Interviewer: The target is a nuclear transport factor 2 family protein from Actinomycetes: MGDPMDYDGYIKTYNQGDDAATAQQYYTRDITITMPLGTLNGRDEVVGFLSRGHAGIPEELKPRMVLQSEEHILAELDIVLRAERGVPDHFLTPLVAGQEVTVRFFASYDLRSDRIAAFRLAWWPPAPPT

The starting nanobody, numbered sequentially along its chain, is: QVQLVETGGGLVQPGGSLKLSCAASGSISDLFLVGWYRQAPGKQRELVATMFSSGSINSEDSVKGRFTISRDNAKNTVYLQMNSLKPEDTAVYYCNAFSPDGGYSLYWGQGTQVTVSS

A model of the two together, with the target as the first chain:
Amino acid sequence: MGDPMDYDGYIKTYNQGDDAATAQQYYTRDITITMPLGTLNGRDEVVGFLSRGHAGIPEELKPRMVLQSEEHILAELDIVLRAERGVPDHFLTPLVAGQEVTVRFFASYDLRSDRIAAFRLAWWPPAPPT
Amino acid sequence: QVQLVETGGGLVQPGGSLKLSCAASGSISDLFLVGWYRQAPGKQRELVATMFSSGSINSEDSVKGRFTISRDNAKNTVYLQMNSLKPEDTAVYYCNAFSPDGGYSLYWGQGTQVTVSS
């Protein structure tokens, strides 16, 4: 394939908050996402999960370091959560309405052509809520 | 918001059976993940069995064939049927549930003690 995966474009599209558009443009149909809690399989499952989770909690991905080869991306990111409502049982940290929390994530991506075919996530604990 | 309360633990002899229940305040039909974990004294909490909304199940190898996770959405309850119990199954058992609705919430119960002893 001629062009490498456009990770900067992916981040910009993700941060616009339209999870279906992000998935259509940057994920393979058979994408898998693996996190400590479990694995999501397929574009539809991923979109359903992300869009439901993002409702009322906008997040912004801020890459800190990105290493890219033809078949892989490794990224260290800050993810900023800007809670519009309280989420006392958020899986990363309790959130209150109006709170902003930054969580460090590490992501390993497998690429197929110019799309993400799989990615694996891990994170550090967020700061305690204030 | 979902609260989880485990019941059904207790003392049982080796080879015996127990059925743990996890009652949820709220609908578990909208949850992506429900599951059971256990923590023995001096050990880290470990996965026993999880069930995704798709019906997919993941279980620890040492409990396969002996433990069965199930759910009853009408009763908002998750179960763990535990058969052929062994002393090494002694632990506090916790249920959990994960929902993307409400902003990626992960709920844990308080735990119930299971003791397998002669």
């Amino acid at each position: 394939m001629g062009d490498p995966m456009d990770y900067d474009g992916y981040i910009k599209t993700y941060n616009q908050g339209d999870d279906a558009a992000t998935a259509q443009q940057y994920y393979t149909r058979d994408i898998t996402i693996t996190m400590p809690l479990g694995t999501l399989n397929g574009r539809d499952e991923v979109v359903g999960f992300l869009s439901r989770g993002h409702a009322g909690i906008p997040e912004e991905l801020k890459p800190r370091m990105v290493l890219q080869s033809e078949e892989h991306i490794l990224a260290e990111l800050d993810i900023v959560l800007r809670a519009e409502r309280g989420v006392p049982d958020h899986f990363l940290t309790p959130l209150v309405a109006g709170q902003e929390v930054t969580v460090r994530f590490f992501a390993s991506y497998d690429l197929r052509s110019d799309r993400i075919a799989a990615f694996r996530l891990a994170w550090w604990p967020p700061a305690p809520p204030t | 918001q979902v609260q989880l309360v485990e019941t059904g633990g207790g003392l049982v002899q080796p080879g015996g059976s127990l059925k743990l229940s996890c009652a949820a305040s709220g609908s578990i039909s909208d949850l992506f993940l429900v599951g059971w974990y256990r923590q023995a004294p001096g050990k880290q909490r470990e996965l026993v069995a999880t069930m995704f909304s798709s019906g997919s199940i993941n279980s620890e190898d040492s409990v396969k064939g002996r433990f069965t996770i199930s759910r009853d959405n009408a009763k908002n309850t998750v179960y763990l049927q535990m058969n052929s119990l062994k002393p090494e199954d002694t632990a506090v058992y916790y249920c959990n549930a994960f929902s993307p609705d409400g902003g990626y919430s992960l709920y844990w119960g308080q735990g119930t003690q299971v003791t397998v002893s002669s």

Designer: All structures and binding effects here are predicted, not measured.

Interviewer: Does F32E, in CDR1, improve the binder's affinity?

Designer: No, predicted affinity is about equal. F32 rests against target F49, whereas glutamate forms a salt bridge with target R52. The trade appears roughly even.

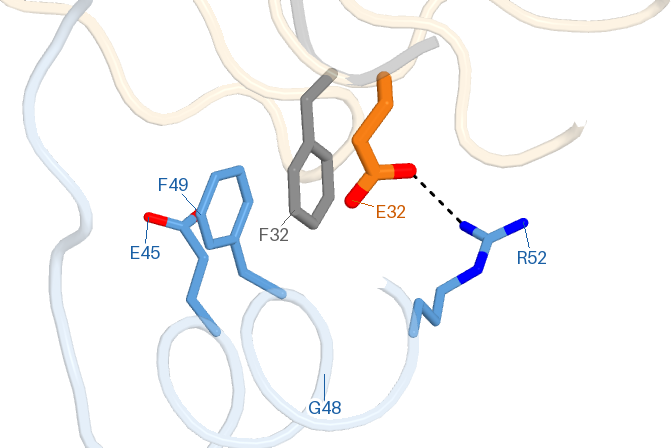
F32E near target F49 and R52, with the old side chain gray, the new one orange and target residues blue. Here and below, any dashes link polar atoms that lie close in one sampled model; the description keeps to bonds found in a majority of the models.

Interviewer: Does the F32I mutant bind more tightly than the parent sequence?

Designer: No, about as tightly in the prediction. Isoleucine preserves the contact with target F49, so an aromatic ring seems unnecessary here.

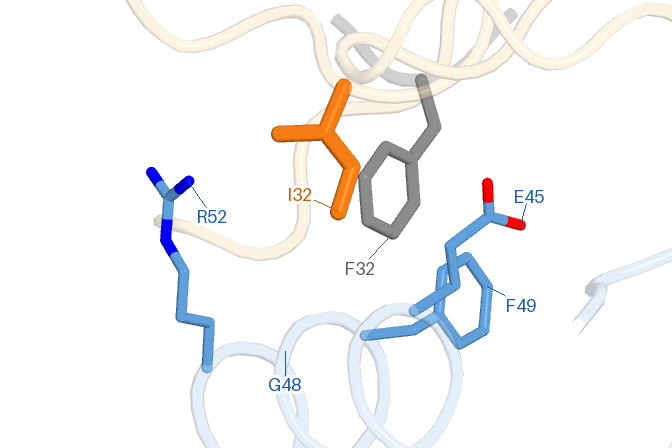
F32I near target F49 and R52.

Interviewer: Is G103P, in CDR3, harmful or helpful?

Designer: Harmful to predicted binding, apparently. Glycine's backbone hydrogen-bonds to target H90, while the mutant cannot be placed reliably. Proline lacks a backbone NH and restricts the loop, which may need glycine's flexibility.

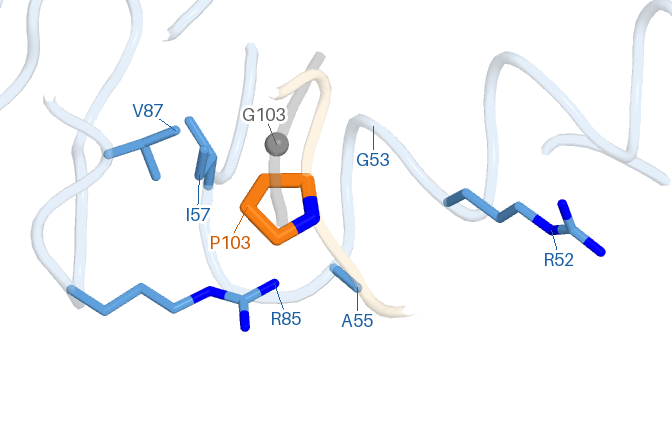
G103P near target R52, G53 and R85.

Interviewer: How would you classify F98Y/P100M, both in CDR3?

Designer: Strongly detrimental to predicted affinity. F98 nestles against target L37, F49 and F91, while P100 meets target F49 and R52 and makes a backbone hydrogen bond with G53. No dependable binding arrangement emerges. A buried hydroxyl or a loosened loop could be responsible, but I can't separate them.

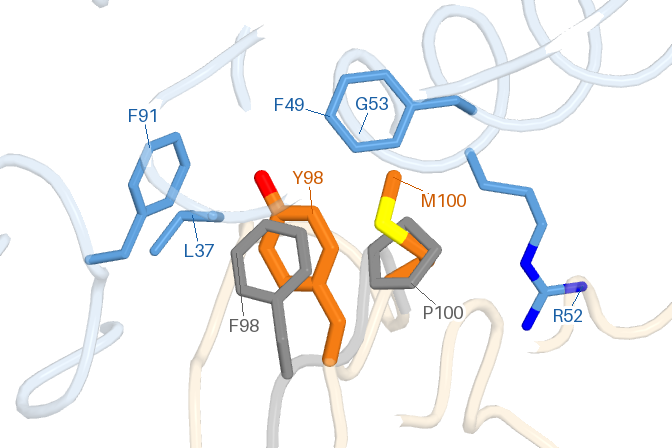
F98Y/P100M near target L37, F49, R52 and F91.

Interviewer: Could F32D weaken the interaction?

Designer: Unlikely; it should strengthen it. Aspartate keeps phenylalanine's contact with target F49 and adds a salt bridge to target R52, although binder D101 loses its own. Binder Y37 and S54 also gain hydrogen bonds. The shorter acid may fit better than glutamate, which gives up F49. This becomes the parent sequence.

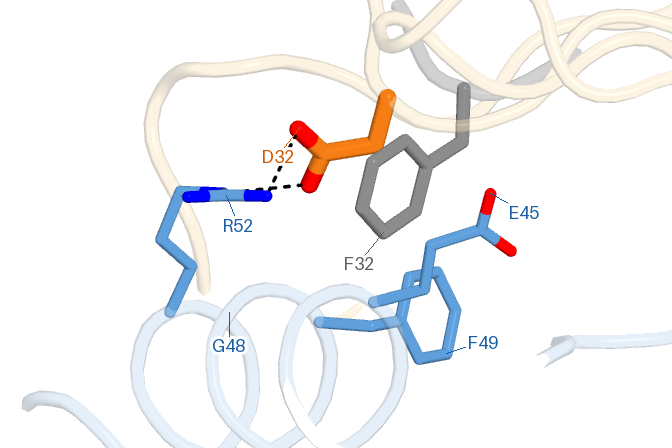
F32D near target F49 and R52.

Interviewer: True or false: L33S/Y104E would boost affinity.

Designer: False; predicted affinity drops sharply. L33, in CDR1, lies against target G38, and Y104, in CDR3, spans target F49, L50, G53, H54, H90 and F91. The mutant's placement is uncertain. Both substitutions remove nonpolar surface, so either could contribute.

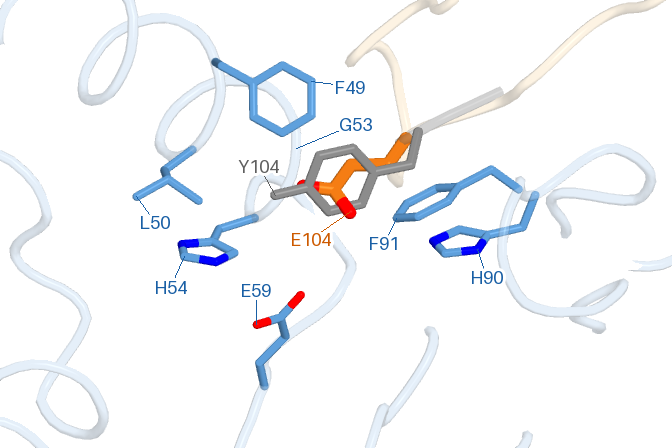
Y104E near target F49, H54, E59 and F91.

Interviewer: Does Y104F/L106I give better affinity?

Designer: Yes, better predicted affinity. Phenylalanine keeps tyrosine's contacts except target H90, including the backbone hydrogen bond to target F91. Further along CDR3, isoleucine, like leucine, touches target L37 and F91 and bonds to the D89 backbone. Binder F98 now reaches target M35, though D32 loses its salt bridge. This mutant alone can't apportion credit, and both substitutions enter the parent sequence.

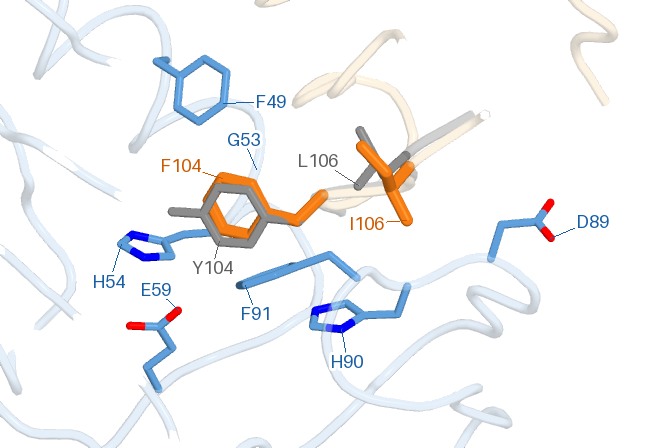
Y104F/L106I near target F49, H54, D89 and F91.

Interviewer: Does N58K, in CDR2, make it bind more tightly?

Designer: No, less tightly, as modelled. Asparagine sits against target T39, which lysine only grazes. The longer, charged side chain seems to find no useful partner, and the return of binder D32's salt bridge doesn't compensate.

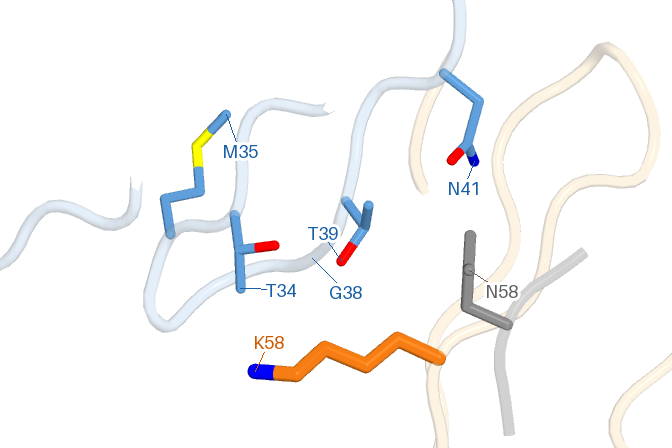
N58K near target T39 and N41.

Interviewer: Is restoring tyrosine with F104Y harmful or helpful?

Designer: Harmful, the prediction suggests. The ring keeps target F49, G53 and F91 but loses L50 and H54. The hydroxyl may prevent it from settling as closely. With I106 unchanged, this supports phenylalanine being preferable in its own right.

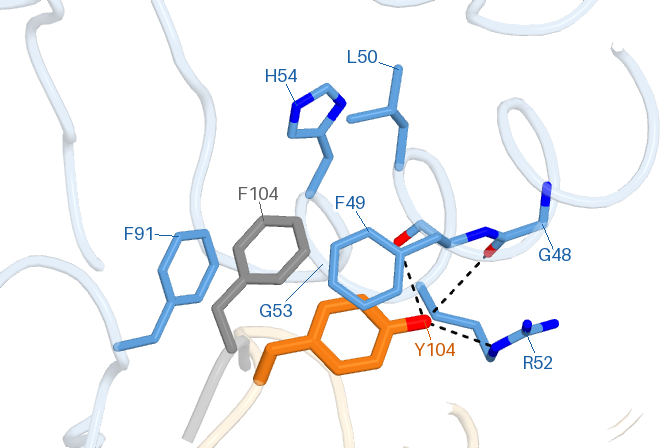
F104Y near target F49, L50, H54 and F91.

Interviewer: Is P100L enhancing, neutral or detrimental?

Designer: Detrimental to computed affinity. Both residues touch target F49 and R52, so the local contacts don't explain it. Proline may hold CDR3 in shape; without it, binder L33 and T50 also lose target G38.

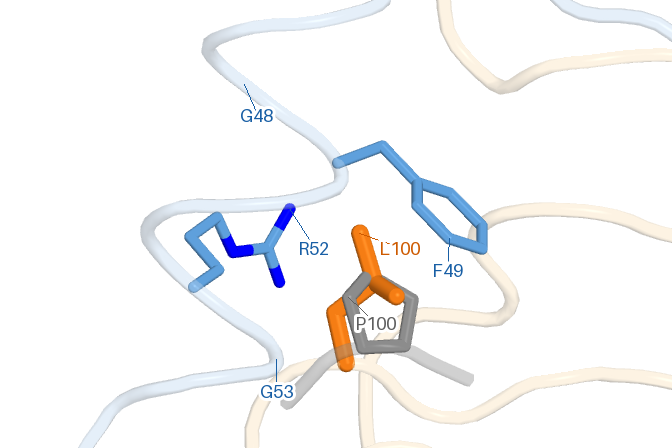
P100L near target F49 and R52.

Interviewer: Could S56Y, in CDR2, weaken the interaction?

Designer: Unlikely; it is expected to strengthen it. Serine hydrogen-bonds to target N41 and E45. Tyrosine gives up those bonds to lie across T32, T39 and N41 on the target's strands, and binder D32 regains its salt bridge. Broader coverage plausibly outweighs the lost polar contacts. Y56 joins the parent sequence.

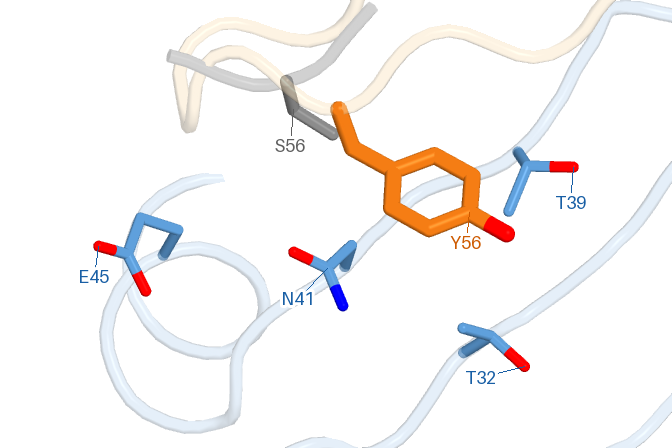
S56Y near target T32, T39, N41 and E45.

Interviewer: True or false: D101E, in CDR3, would boost affinity.

Designer: False; predicted affinity stays level. Either acid forms a salt bridge with target R52, so the extra length seems unimportant. The parent sequence keeps aspartate.

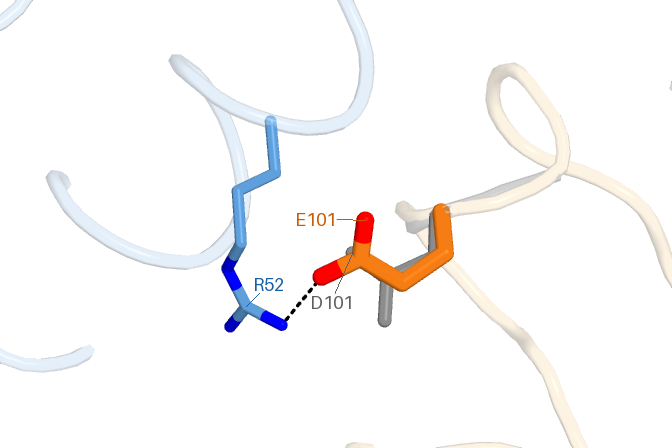
D101E beside target R52.

Interviewer: Does G103Y give better affinity?

Designer: No, far poorer predicted affinity. Glycine only skirts the target. Tyrosine contacts target A55, R85 and V87, with a hydrogen bond to R85 and a backbone one to R52. Those gains don't explain the drop, although binder L33, F52 and S54 lose contacts. As with proline, the loop may miss glycine's freedom.

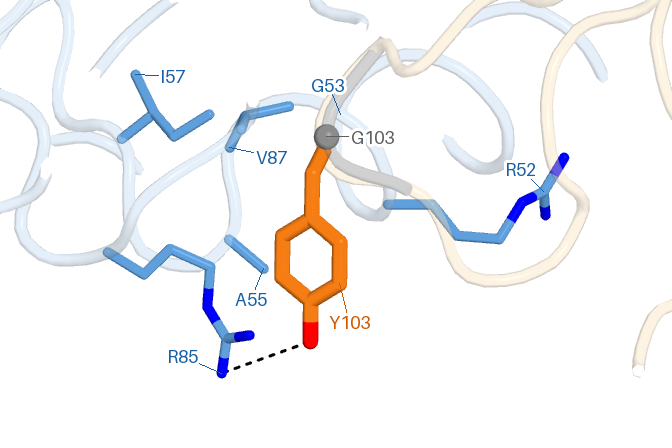
G103Y near target R52, A55, R85 and V87.

Interviewer: Does the F52Y/F104T mutant bind more tightly?

Designer: No, much less tightly by prediction. F52, in CDR2, covers target L40, N41, E45 and F49, and F104 bridges target F49 and F91. The mutant has no trustworthy bound position. Threonine is probably too small to replace the ring, but F52Y may also contribute.

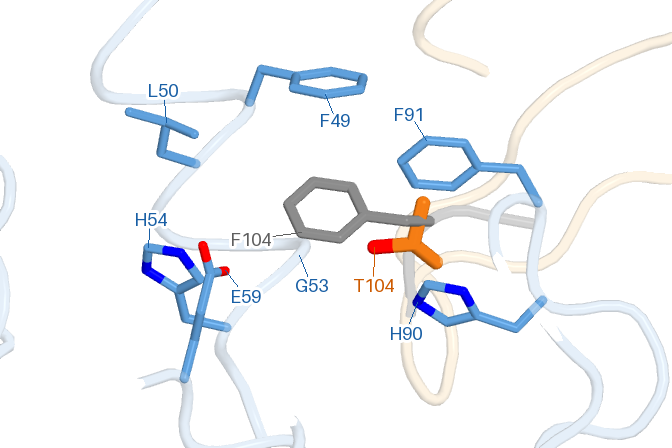
F104T near target F49, L50, H54 and F91.

Interviewer: Is L33R/G102I harmful or helpful?

Designer: Very harmful to modelled binding, apparently. L33 lies against target G38 and L40, while G102, in CDR3, just brushes target R85 and V87. The mutant cannot be docked convincingly. Charge at a nonpolar contact or bulk in the loop could each be the cause.

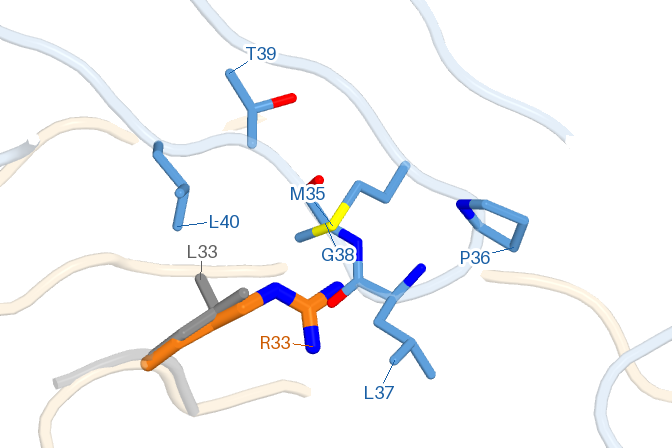
L33R, laid onto the parent sequence's pose, near target L37, G38 and L40.

Interviewer: How would you classify F104L?

Designer: Strongly detrimental to predicted affinity. Phenylalanine touches target F49, L50, G53, H54 and F91, whereas leucine leaves the binder's placement unresolved. Hydrophobicity alone seems insufficient; the site probably needs a broad, flat ring.

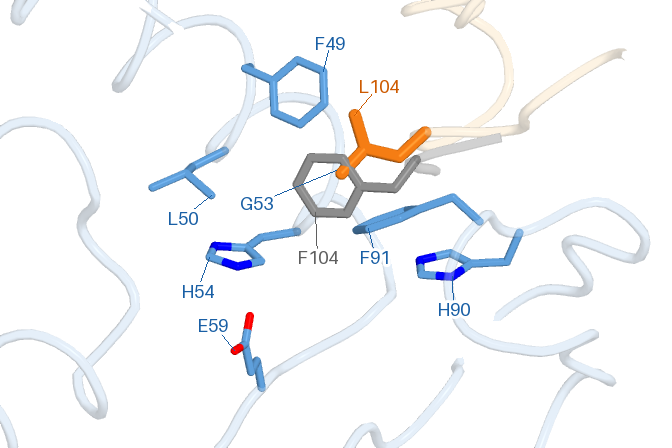
F104L near target F49, L50, H54 and F91.

Interviewer: Could F104E weaken the interaction?

Designer: Yes, it likely weakens it greatly. Glutamate keeps the backbone bond to target F91 and hydrogen-bonds to H90, but loses F49, L50 and H54. It also approaches target E59, so repulsion probably compounds the lost packing.

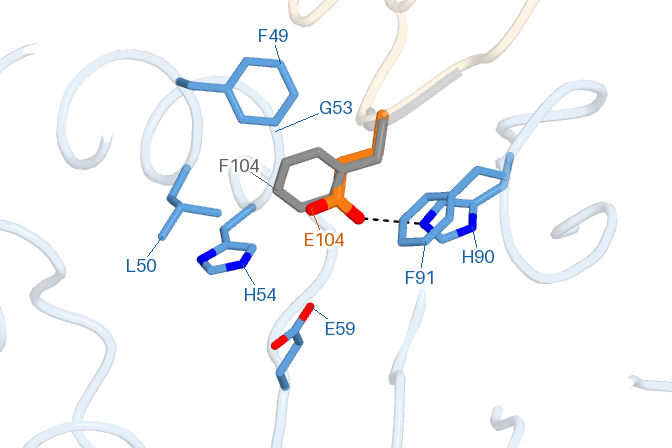
F104E near target F49, E59, H90 and F91.

Interviewer: Which design is best overall?

Designer: F32D/S56Y/Y104F/L106I, predicted to bind far better than the start, with a confidently modelled interface: QVQLVETGGGLVQPGGSLKLSCAASGSISDLDLVGWYRQAPGKQRELVATMFSSGYINSEDSVKGRFTISRDNAKNTVYLQMNSLKPEDTAVYYCNAFSPDGGFSIYWGQGTQVTVSS

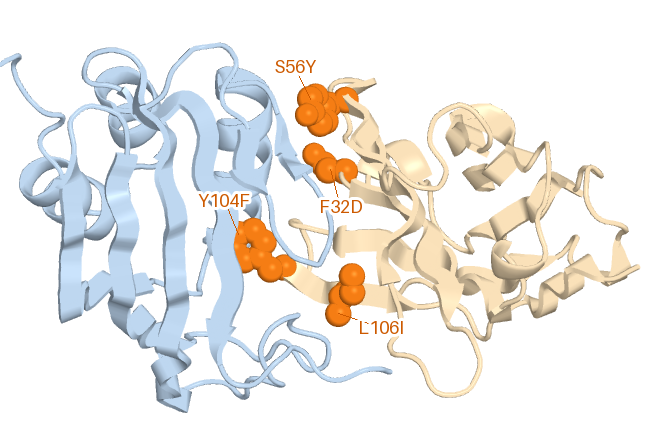
The final complex, with the target pale blue, the binder pale orange and side chains differing from the start as orange spheres.

Interviewer: What does this target want from a binder?

Designer: The predictions favor a nonpolar CDR3 core around target L37, F49 and F91, built from binder F98, F104 and I106, with backbone hydrogen bonds to target F91 and D89. Position 104 does best with phenylalanine. Binder L33 and F52 extend the packing, and tyrosine at 56 covers the target's strands.

Near target R52, they favor aspartate at binder position 32 and either acid at 101. They also favor keeping P100 and G103, probably for loop shape. They disfavor lysine at 58 and aliphatic or acidic replacements for the ring at 104, and extra contacts count for little if they cost the loop its glycine at 103.